# Nanobody design against the ATP-binding subunit of a cobalamin/Fe3+-siderophore transporter

The target is the ATP-binding component of an ABC superfamily cobalamin/Fe3+-siderophore transporter from Gammaproteobacteria, or possibly one domain of it. The site is made mostly of loops, bordered by helices and a short stretch of strand.

Target sequence: MKNGELRVQQLLYGHDSPLFEAMDFHCQRGEIWAVLGRNGLGKSTLLDTLTGFLKPLGGSIEQQGGVGIVAQHSHLPFPYLVSDVVLMGRAQHVRLFSQPGRKDKQAVIDALEQLNIAHLAACTFSSLSGGQQQLVMIARALVTACQTLLLDEPCAALDLANQQVVLQLISDLAHRQQCGIIFTTHDPVHALQVATHTLLLLPEGKWLAGATDSIVTEENMQQAYGLALRKFRVENYATPFIAPLFMINQVPKSQR

Starting nanobody: EVQLVESGGGVVQPGRSLRLSCAASGFTFGNYLMHWVRQAPGKGLEWIGNINYEGITDYNPSLKSLVTISRDDSTNTLYLQMNSLRAEDTAIYYCARLYGSGPFALFGGGGSSWGKGTLVTVSS

Predicted starting complex, target first:
Amino acid sequence: MKNGELRVQQLLYGHDSPLFEAMDFHCQRGEIWAVLGRNGLGKSTLLDTLTGFLKPLGGSIEQQGGVGIVAQHSHLPFPYLVSDVVLMGRAQHVRLFSQPGRKDKQAVIDALEQLNIAHLAACTFSSLSGGQQQLVMIARALVTACQTLLLDEPCAALDLANQQVVLQLISDLAHRQQCGIIFTTHDPVHALQVATHTLLLLPEGKWLAGATDSIVTEENMQQAYGLALRKFRVENYATPFIAPLFMINQVPKSQR
Amino acid sequence: EVQLVESGGGVVQPGRSLRLSCAASGFTFGNYLMHWVRQAPGKGLEWIGNINYEGITDYNPSLKSLVTISRDDSTNTLYLQMNSLRAEDTAIYYCARLYGSGPFALFGGGGSSWGKGTLVTVSS
Repeated sequence: MKNGELRVQQLLYGHDSPLFEAMDFHCQRGEIWAVLGRNGLGKSTLLDTLTGFLKPLGGSIEQQGGVGIVAQHSHLPFPYLVSDVVLMGRAQHVRLFSQPGRKDKQAVIDALEQLNIAHLAACTFSSLSGGQQQLVMIARALVTACQTLLLDEPCAALDLANQQVVLQLISDLAHRQQCGIIFTTHDPVHALQVATHTLLLLPEGKWLAGATDSIVTEENMQQAYGLALRKFRVENYATPFIAPLFMINQVPKSQR
Repeated sequence: EVQLVESGGGVVQPGRSLRLSCAASGFTFGNYLMHWVRQAPGKGLEWIGNINYEGITDYNPSLKSLVTISRDDSTNTLYLQMNSLRAEDTAIYYCARLYGSGPFALFGGGGSSWGKGTLVTVSS
């Protein structure tokens, strides 16, 4: 197994009993895996297990190299400044947080600027909105230089402009830095936009894994979400989209 | 509720050894990755190391030769053995259940829990 790879074999995960049938997938360097499914099916519990936070119920997880995590809810128990939170991603380069080098401070500045939040550097992390806190935690991941990065709902609580920034960063980390990326989302458009592969979590403990275009289909999305979706292409745009066909009851005009 | 209670701190002379304990309750201790972290007076948090549910340890490279982390899942207890203590090892020592491994875990997320800490003072 090469550095920057994460392999799962016959994995059973959950707190008391398995949430899914035995699961297999392999995230290689430069791949972006979307863990896609409805909220509440155990996407975060999978990431807890992959990071080693939670013991698996069975099977094996193999990985080499550093593993970073961006959690969905990043509540810090101490009143850190934003710049200090990001600097903590450089911890292996600093013996104590009280005396970082010039190179480490520059990395913090660059990451905050890339996410358009440099103006927040001197704010207390806890004073930020949830979306701002998420961007800070992503900036911290940028400065870490880990080979495998796990992101739990990285676009949640973000407006569309900030989702664009985060999706671009995920793509850049995988393609330019050859990181293996695994991120969770309930939105199949995120998978279509940036993921090379998708692990789709289905009701009743079922799952599918493979190339994103093969997994994110109208049929599979109907099975996952219980409503019809339409997959389509936009002229002069590289990736397909998928959208729900919501059934909204309307009063027919003949009955007014 | 998750509870972590450190003990074994106190005043100790330079060059001596000290073992800290952390009693855990409110969760299935044997299923989780556990950490030790310290904070010296006037300084930021310093990650000491972690131990996973299989007993595999990882350490801050600057402290690796001075510390040993162990766990006893039958008593829900996490241990930190510190050797050849120096004045700069004076700090509050925290037991923590942190999301993730390595020093990156200090920047936490959901599921992080901290003890109240135990003070170790290294003084002649």

Structures are computed rather than measured, as is every verdict on whether a swap strengthens, weakens or maintains binding. Numbering is sequential along each chain and follows no antibody scheme. Residues belong to the binder unless marked as the target's.

At the start, CDR1 and Y53 of CDR2 lie along the target loop from G52 to P56. CDR3 spans target D48, I69, H73 and R140, while framework residues meet target P77, F78, Y80 and L96. Each trial modifies the parent sequence, meaning the best design so far, and is compared with it.

## 1. L98→F

L98, in CDR3, only grazes target F53. With phenylalanine here, the modelled interface improves greatly, and the swap enters the parent sequence.

The new ring makes similarly faint contact, but the binder shifts. L33 now rests against target F53, while Y99 loses its hydrogen bond to the backbone of target D48, F104 leaves target G68 and F107 leaves target M88. The benefit is probably indirect, with the larger side chain changing how the loops sit.

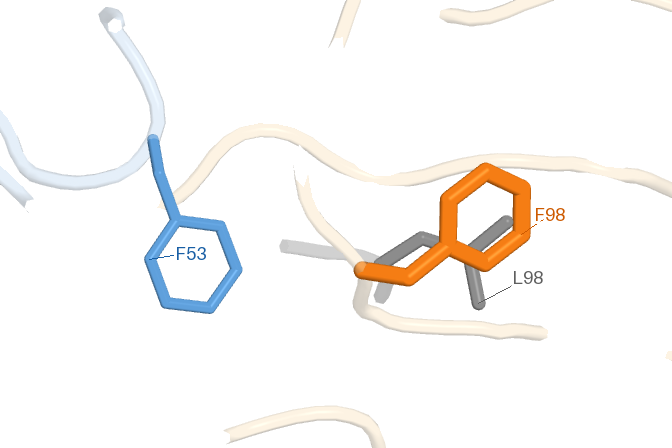
L98→F beside target F53, with the old side chain in gray, the new one in orange and the target in blue. Dashes in these pictures mark polar contacts in a single prediction; a bond that most other predictions lack is treated as absent in the text.

## 2. G109→L

G109, in CDR3, forms a backbone-to-backbone hydrogen bond with target H75. Predicted binding is essentially unchanged by leucine, and the parent sequence stays.

L109 gives up that bond and lies against target I69. Y99 gains contact with target T51, and Y53 loses target G52. The added hydrophobic contact may roughly repay what is lost.

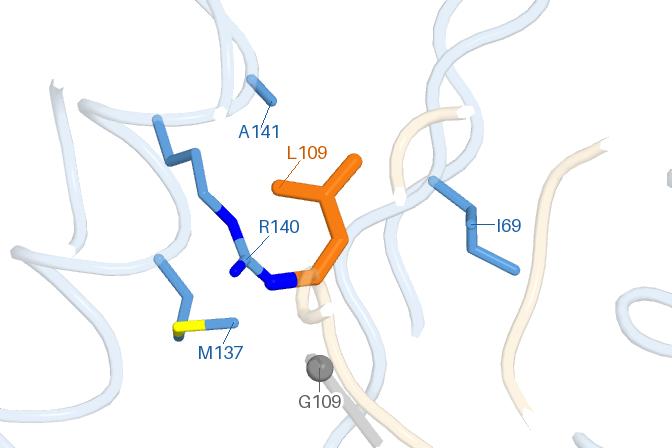
G109→L with target I69, M137, R140 and A141, the old binder laid onto the new pose.

## 3. L106→F

L106, in CDR3, sits against target I69. The phenylalanine variant is a comparable predicted binder and is not kept.

The ring contacts target G68 and R140 instead, and framework E46 parts from target L96. One hydrophobic side chain seems to replace another, moving the contact without adding much.

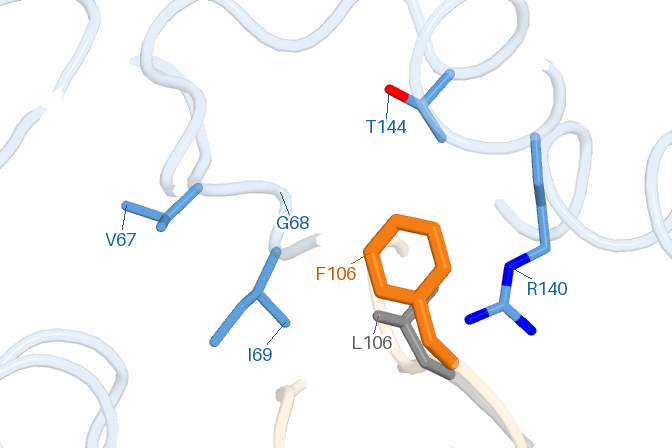
L106→F among target V67, G68, I69, R140 and T144.

## 4. G109→T

Threonine replaces the glycine whose backbone pairs with target H75. The modelled interface deteriorates, so glycine remains.

T109 loses the bond and touches target A71. The binder moves, bringing P61 and S62 against target L96 and F97 and giving L45 a backbone hydrogen bond to target Y80, while E46 and Y53 lose target L96 and G52. Since leucine drops the same bond at no net cost, the likelier difficulty is threonine's polar, β-branched side chain, which may suit this bend poorly.

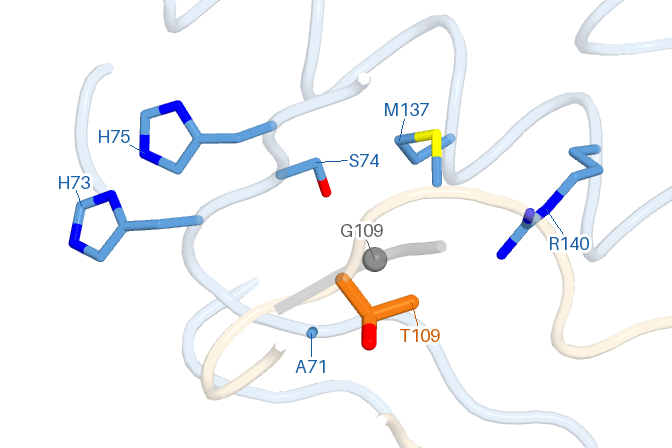
G109→T with target A71, H73, S74, H75, M137 and R140.

## 5. F98→W + G111→N

Both CDR3 positions have only glancing contact with target F53. The double swap gives a poorer predicted binder and is set aside.

W98 remains marginal to the interface, whereas N111 contacts target F53 and hydrogen-bonds to target D48. F107 gains target L76, and E46 loses target L96. These mostly added contacts do not explain the decline. Tryptophan's bulk or the loss of a flexible glycine could strain the loop.

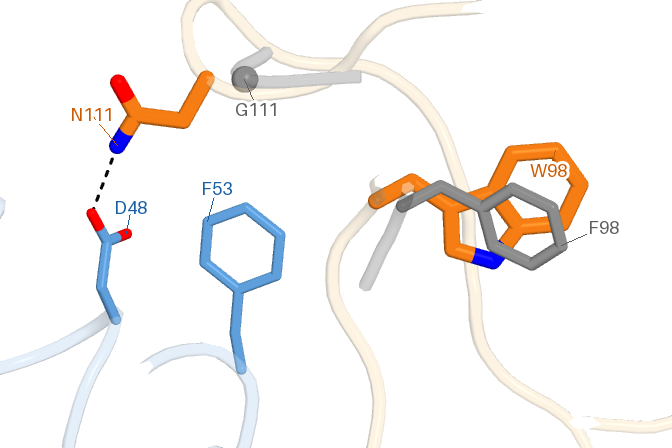
F98→W + G111→N near target D48 and F53.

## 6. R97→Q + F104→G + G111→S

In the parent's CDR3, R97 leans on target F53, G111 brushes the same ring, and F104 lies against target G65, G66 and C146. Together the swaps make the modelled interface deteriorate, and they are not adopted.

Q97 and S111 behave much like their predecessors, but G104 only skims target Q92 and T144. The pose changes, and F107 regains target M88. Lost aromatic contact with little to replace it may contribute, as may the altered charge at 97 or reduced flexibility at 111. The trial cannot separate them.

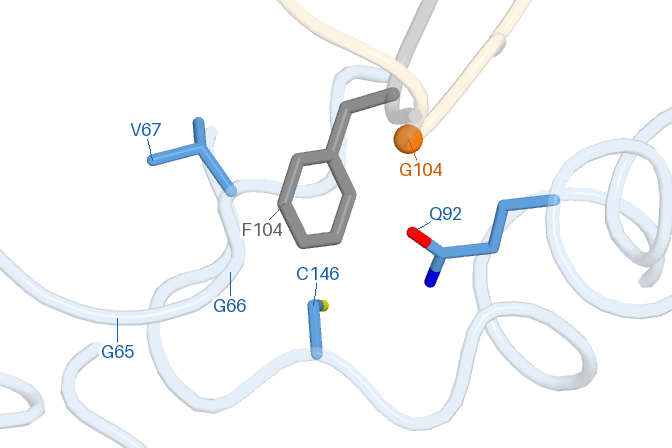
F104→G with target G65, G66, V67, Q92 and C146.

## 7. N31→Y + L106→R

N31, in CDR1, touches target K55 and pairs with its backbone, while L106 contacts target I69. This variant is a far poorer predicted binder, leaving the parent sequence in place.

Y31 preserves both interactions with target K55, though Y53 loses target G52. R106 hovers near target G68, I69, R140, T144 and C146 without settling against any. Exchanging a hydrophobic contact for a positive charge near target R140 is a plausible cause, but a cost from the tyrosine cannot be excluded.

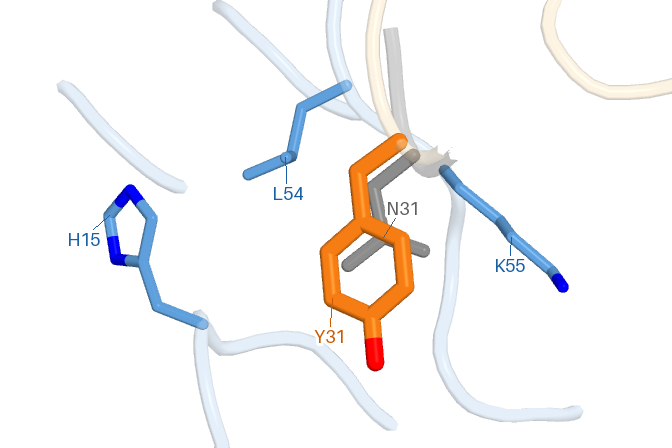
N31→Y beside target H15, L54 and K55.

## 8. P103→G + G109→L

P103, in CDR3, just reaches target Q92, and G109 holds its backbone bond to target H75. The modelled interface holds level, and the pair is not carried forward.

G103 stays peripheral. L109 nestles against target I69, M137 and R140, and Y99 again picks up target T51. The resemblance to trial 2 suggests that proline's rigidity matters little here, and that leucine's wider contact brings no net gain in this setting.

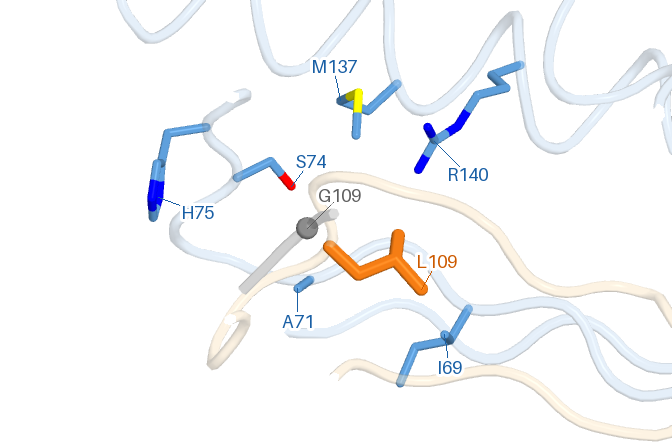
G109→L among target I69, A71, S74, H75, M137 and R140.

## 9. F104→D + F107→L + G109→F

Within CDR3, F104 contacts target G65, G66 and C146, F107 lightly touches target L76 and R140, and G109 bonds to target H75. The result is about as good a predicted binder as the parent sequence, which is retained.

D104 makes only faint contacts. L107 rests on target R140 and T144, and its backbone hydrogen-bonds to that arginine. F109 meets target L76 and R140, while G110 loses its backbone bond with target H73. Gains on the target helix appear to balance losses elsewhere.

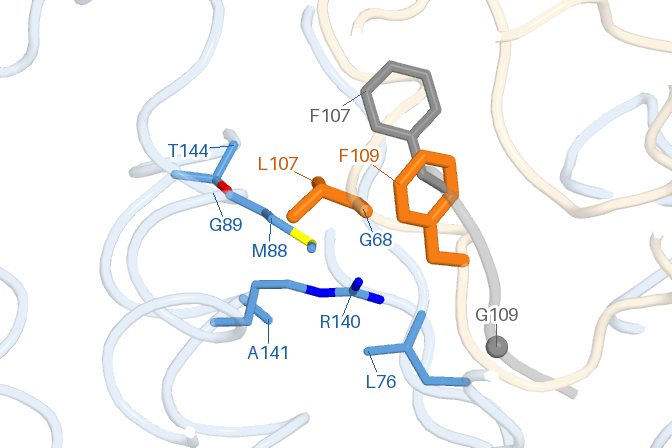
F107→L + G109→F with target L76, M88, R140 and T144 among the surrounding residues.

## 10. F29→I + F107→A + G109→L

F29, in CDR1, has no lasting contact with the target. F107 sits loosely by target L76 and R140, and G109 pairs with target H75. The modelled interface improves, and all three swaps join the parent sequence.

The backbone of A107 hydrogen-bonds to target R140, and L109 lies against target M88, a good hydrophobic match. Y99 gains target T51, while E46 loses target L96 and G110 its bond to target H73. Because G109→L alone is neutral, its companions probably matter. A smaller residue at 107 may let the backbone approach the arginine, as in trial 9, and I29, still off the interface, could act indirectly.

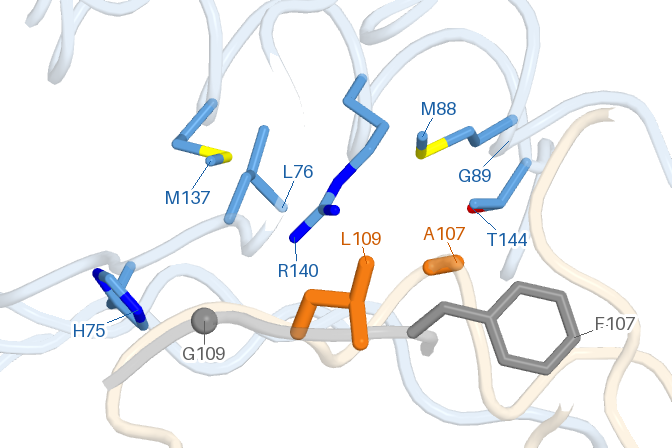
F107→A + G109→L with target H75, L76, M88, G89, M137, R140 and T144.

## 11. G100→K + F104→G

G100, in CDR3, makes no consistent contact, and F104 now rests on target Q92. The pair yields a better predicted binder, which becomes the parent sequence.

Neither new residue does much directly: K100 grazes target V67 and I69, and G104 target A91. Between them, however, S101 now hydrogen-bonds to the backbone of target I69, and G102 pairs backbone to backbone with target V67. Y99 loses target T51. Moving the glycine and removing the ring may let CDR3 align with the target strand. F104→G also appears in the poorer variant of trial 6, so any benefit from it may depend on its neighbours.

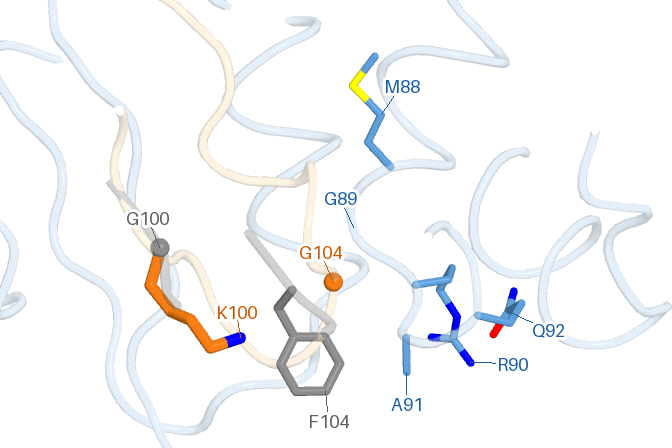
G100→K + F104→G with target M88, G89, R90, A91 and Q92.

## 12. S101→D + G108→E

In CDR3, S101 bonds to the backbone of target I69, and G108 lies at the edge of target R140. The modelled interface deteriorates sharply, and neither swap is kept.

Neither acidic side chain finds a stable partner, despite the nearby arginine. The binder shifts, G102 loses its bond to target V67, and L109 loses both target M88 and a backbone hydrogen bond to target R140. Aspartate cannot donate a hydrogen bond as serine does, and glutamate may disturb a turn that needs glycine. Either could unseat the loop.

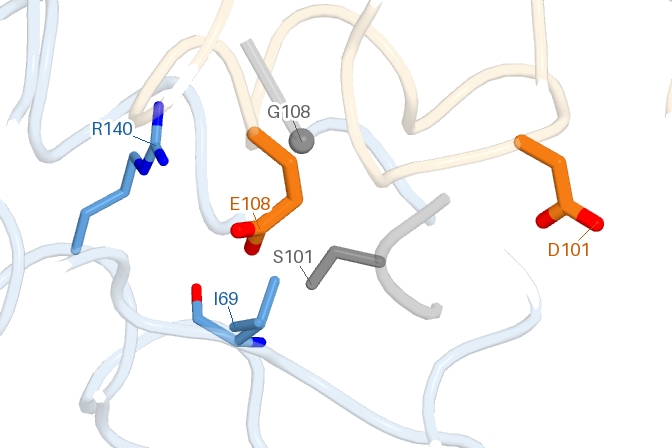
S101→D + G108→E with target I69 and R140, the old binder laid onto the new pose.

## 13. Y99→W + A105→L + G108→E

Y99 hydrogen-bonds to target D48 and lies against target D48, F53, I69 and A71. Further along CDR3, A105 has no regular partner, and G108 brushes target R140. A much poorer predicted binder results, so the parent sequence stands.

W99 reproduces the tyrosine's contacts, L105 only approaches target A91, and E108 again engages nothing. L109 loses its bond to target R140, and framework L45 and W114 lose target Y80 and P77. G108→E is the natural suspect, since both variants carrying it lose the same bond, although it is not tested alone.

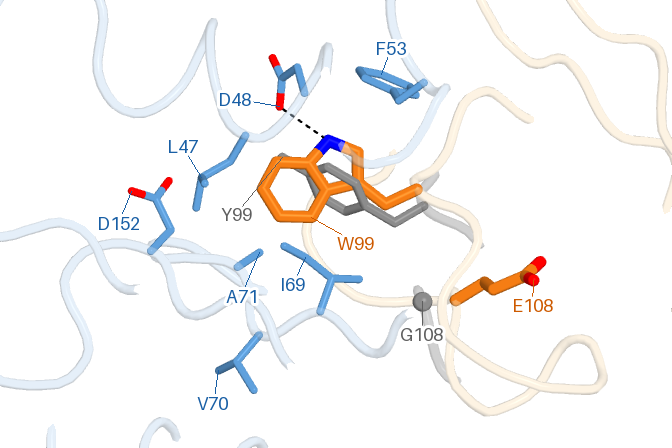
Y99→W + G108→E with target L47, D48, F53, I69, V70, A71 and D152.

## 14. Y99→D

This single swap replaces the tyrosine that bridges target D48, F53, I69 and A71. The modelled interface deteriorates severely, and tyrosine stays.

The variant cannot be placed reliably on the target, so its contacts are unknown. Aspartate probably leaves a largely hydrophobic patch uncovered while setting a negative charge beside target D48.

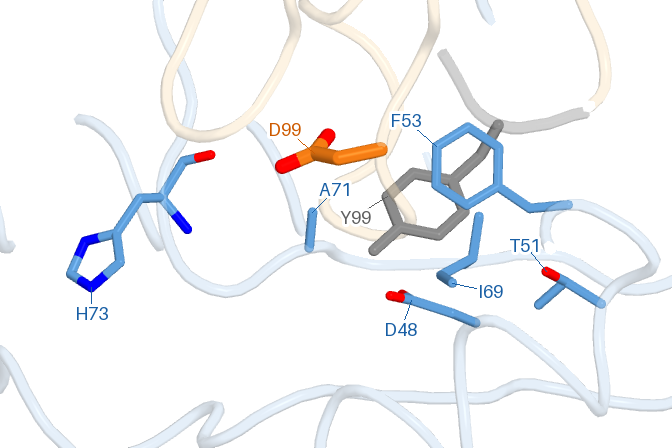
Y99→D laid onto the earlier design's pose, with target D48, T51, F53, I69, A71 and H73.

## 15. L33→H + G110→A

L33, in CDR1, rests against target F53 and pairs with its backbone. G110, in CDR3, skirts target S74, H75 and L76. The variant is a far poorer predicted binder and is discarded.

No dependable pose emerges. Histidine may be too polar for the leucine's place, or alanine's methyl group may crowd the target loop or restrict CDR3. Neither swap can be singled out.

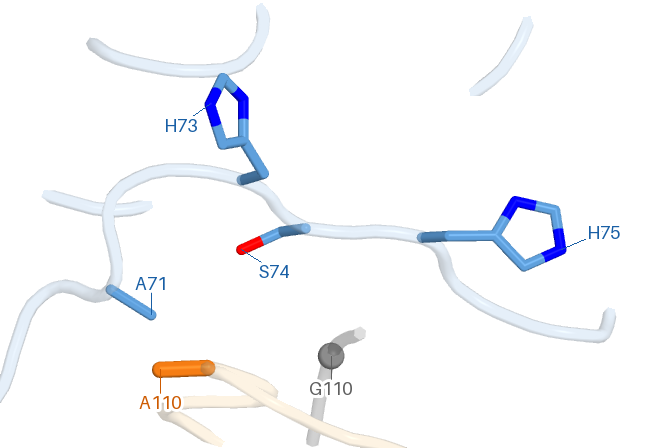
G110→A laid onto the earlier design's pose, with target A71, H73, S74 and H75.

## The resulting design

The best design comes from trial 11 and carries F29→I + L98→F + G100→K + F104→G + F107→A + G109→L. It is a far better predicted binder than the starting nanobody, and its interface is modelled with confidence.

Final sequence: EVQLVESGGGVVQPGRSLRLSCAASGFTIGNYLMHWVRQAPGKGLEWIGNINYEGITDYNPSLKSLVTISRDDSTNTLYLQMNSLRAEDTAIYYCARFYKSGPGALAGLGGSSWGKGTLVTVSS

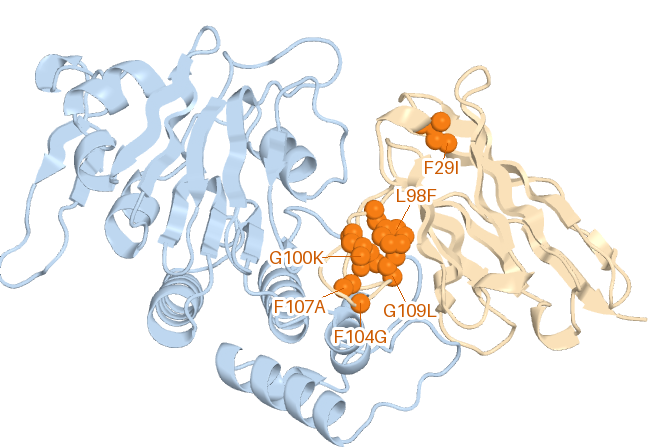
The whole final complex, with the target in pale blue, the binder in pale orange and side chains that differ from the start as orange spheres.

## What this target wants from a binder

The predictions favor a largely hydrophobic cluster around target F53, formed by Y32, L33, R97 and Y99, with the backbones of N31 and L33 paired to target K55 and F53. Position 99 is best served by an aromatic ring that can also donate a hydrogen bond to target D48. Beside it, phenylalanine at 98 is the only swap shown to help alone, apparently by adjusting the pose. Y53 covers the same target loop, and framework K43, L45, E46, Y94 and W114 extend the interface over target P77, F78, Y80, L96 and F97, though none of these binder positions is varied.

Along the rest of CDR3, the models favor small residues and hydrogen bonds involving the backbone: S101 and G102 to target I69 and V67, and A107 and L109 to target R140. Leucine at 109 adds hydrophobic contact with target M88. The gains come from combinations, so I29, A107 and L109 are best kept together, as are K100 and G104.

The predictions argue directly against aspartate at 99 and threonine at 109. With less certainty, because the swaps come in groups, they also disfavor acidic residues at 101 and 108, arginine at 106, histidine at 33, tryptophan at 98 and replacement of the glycines at 110 and 111. Extra side-chain contact alone often brings no predicted gain, and how CDR3 lies against the target appears to matter more.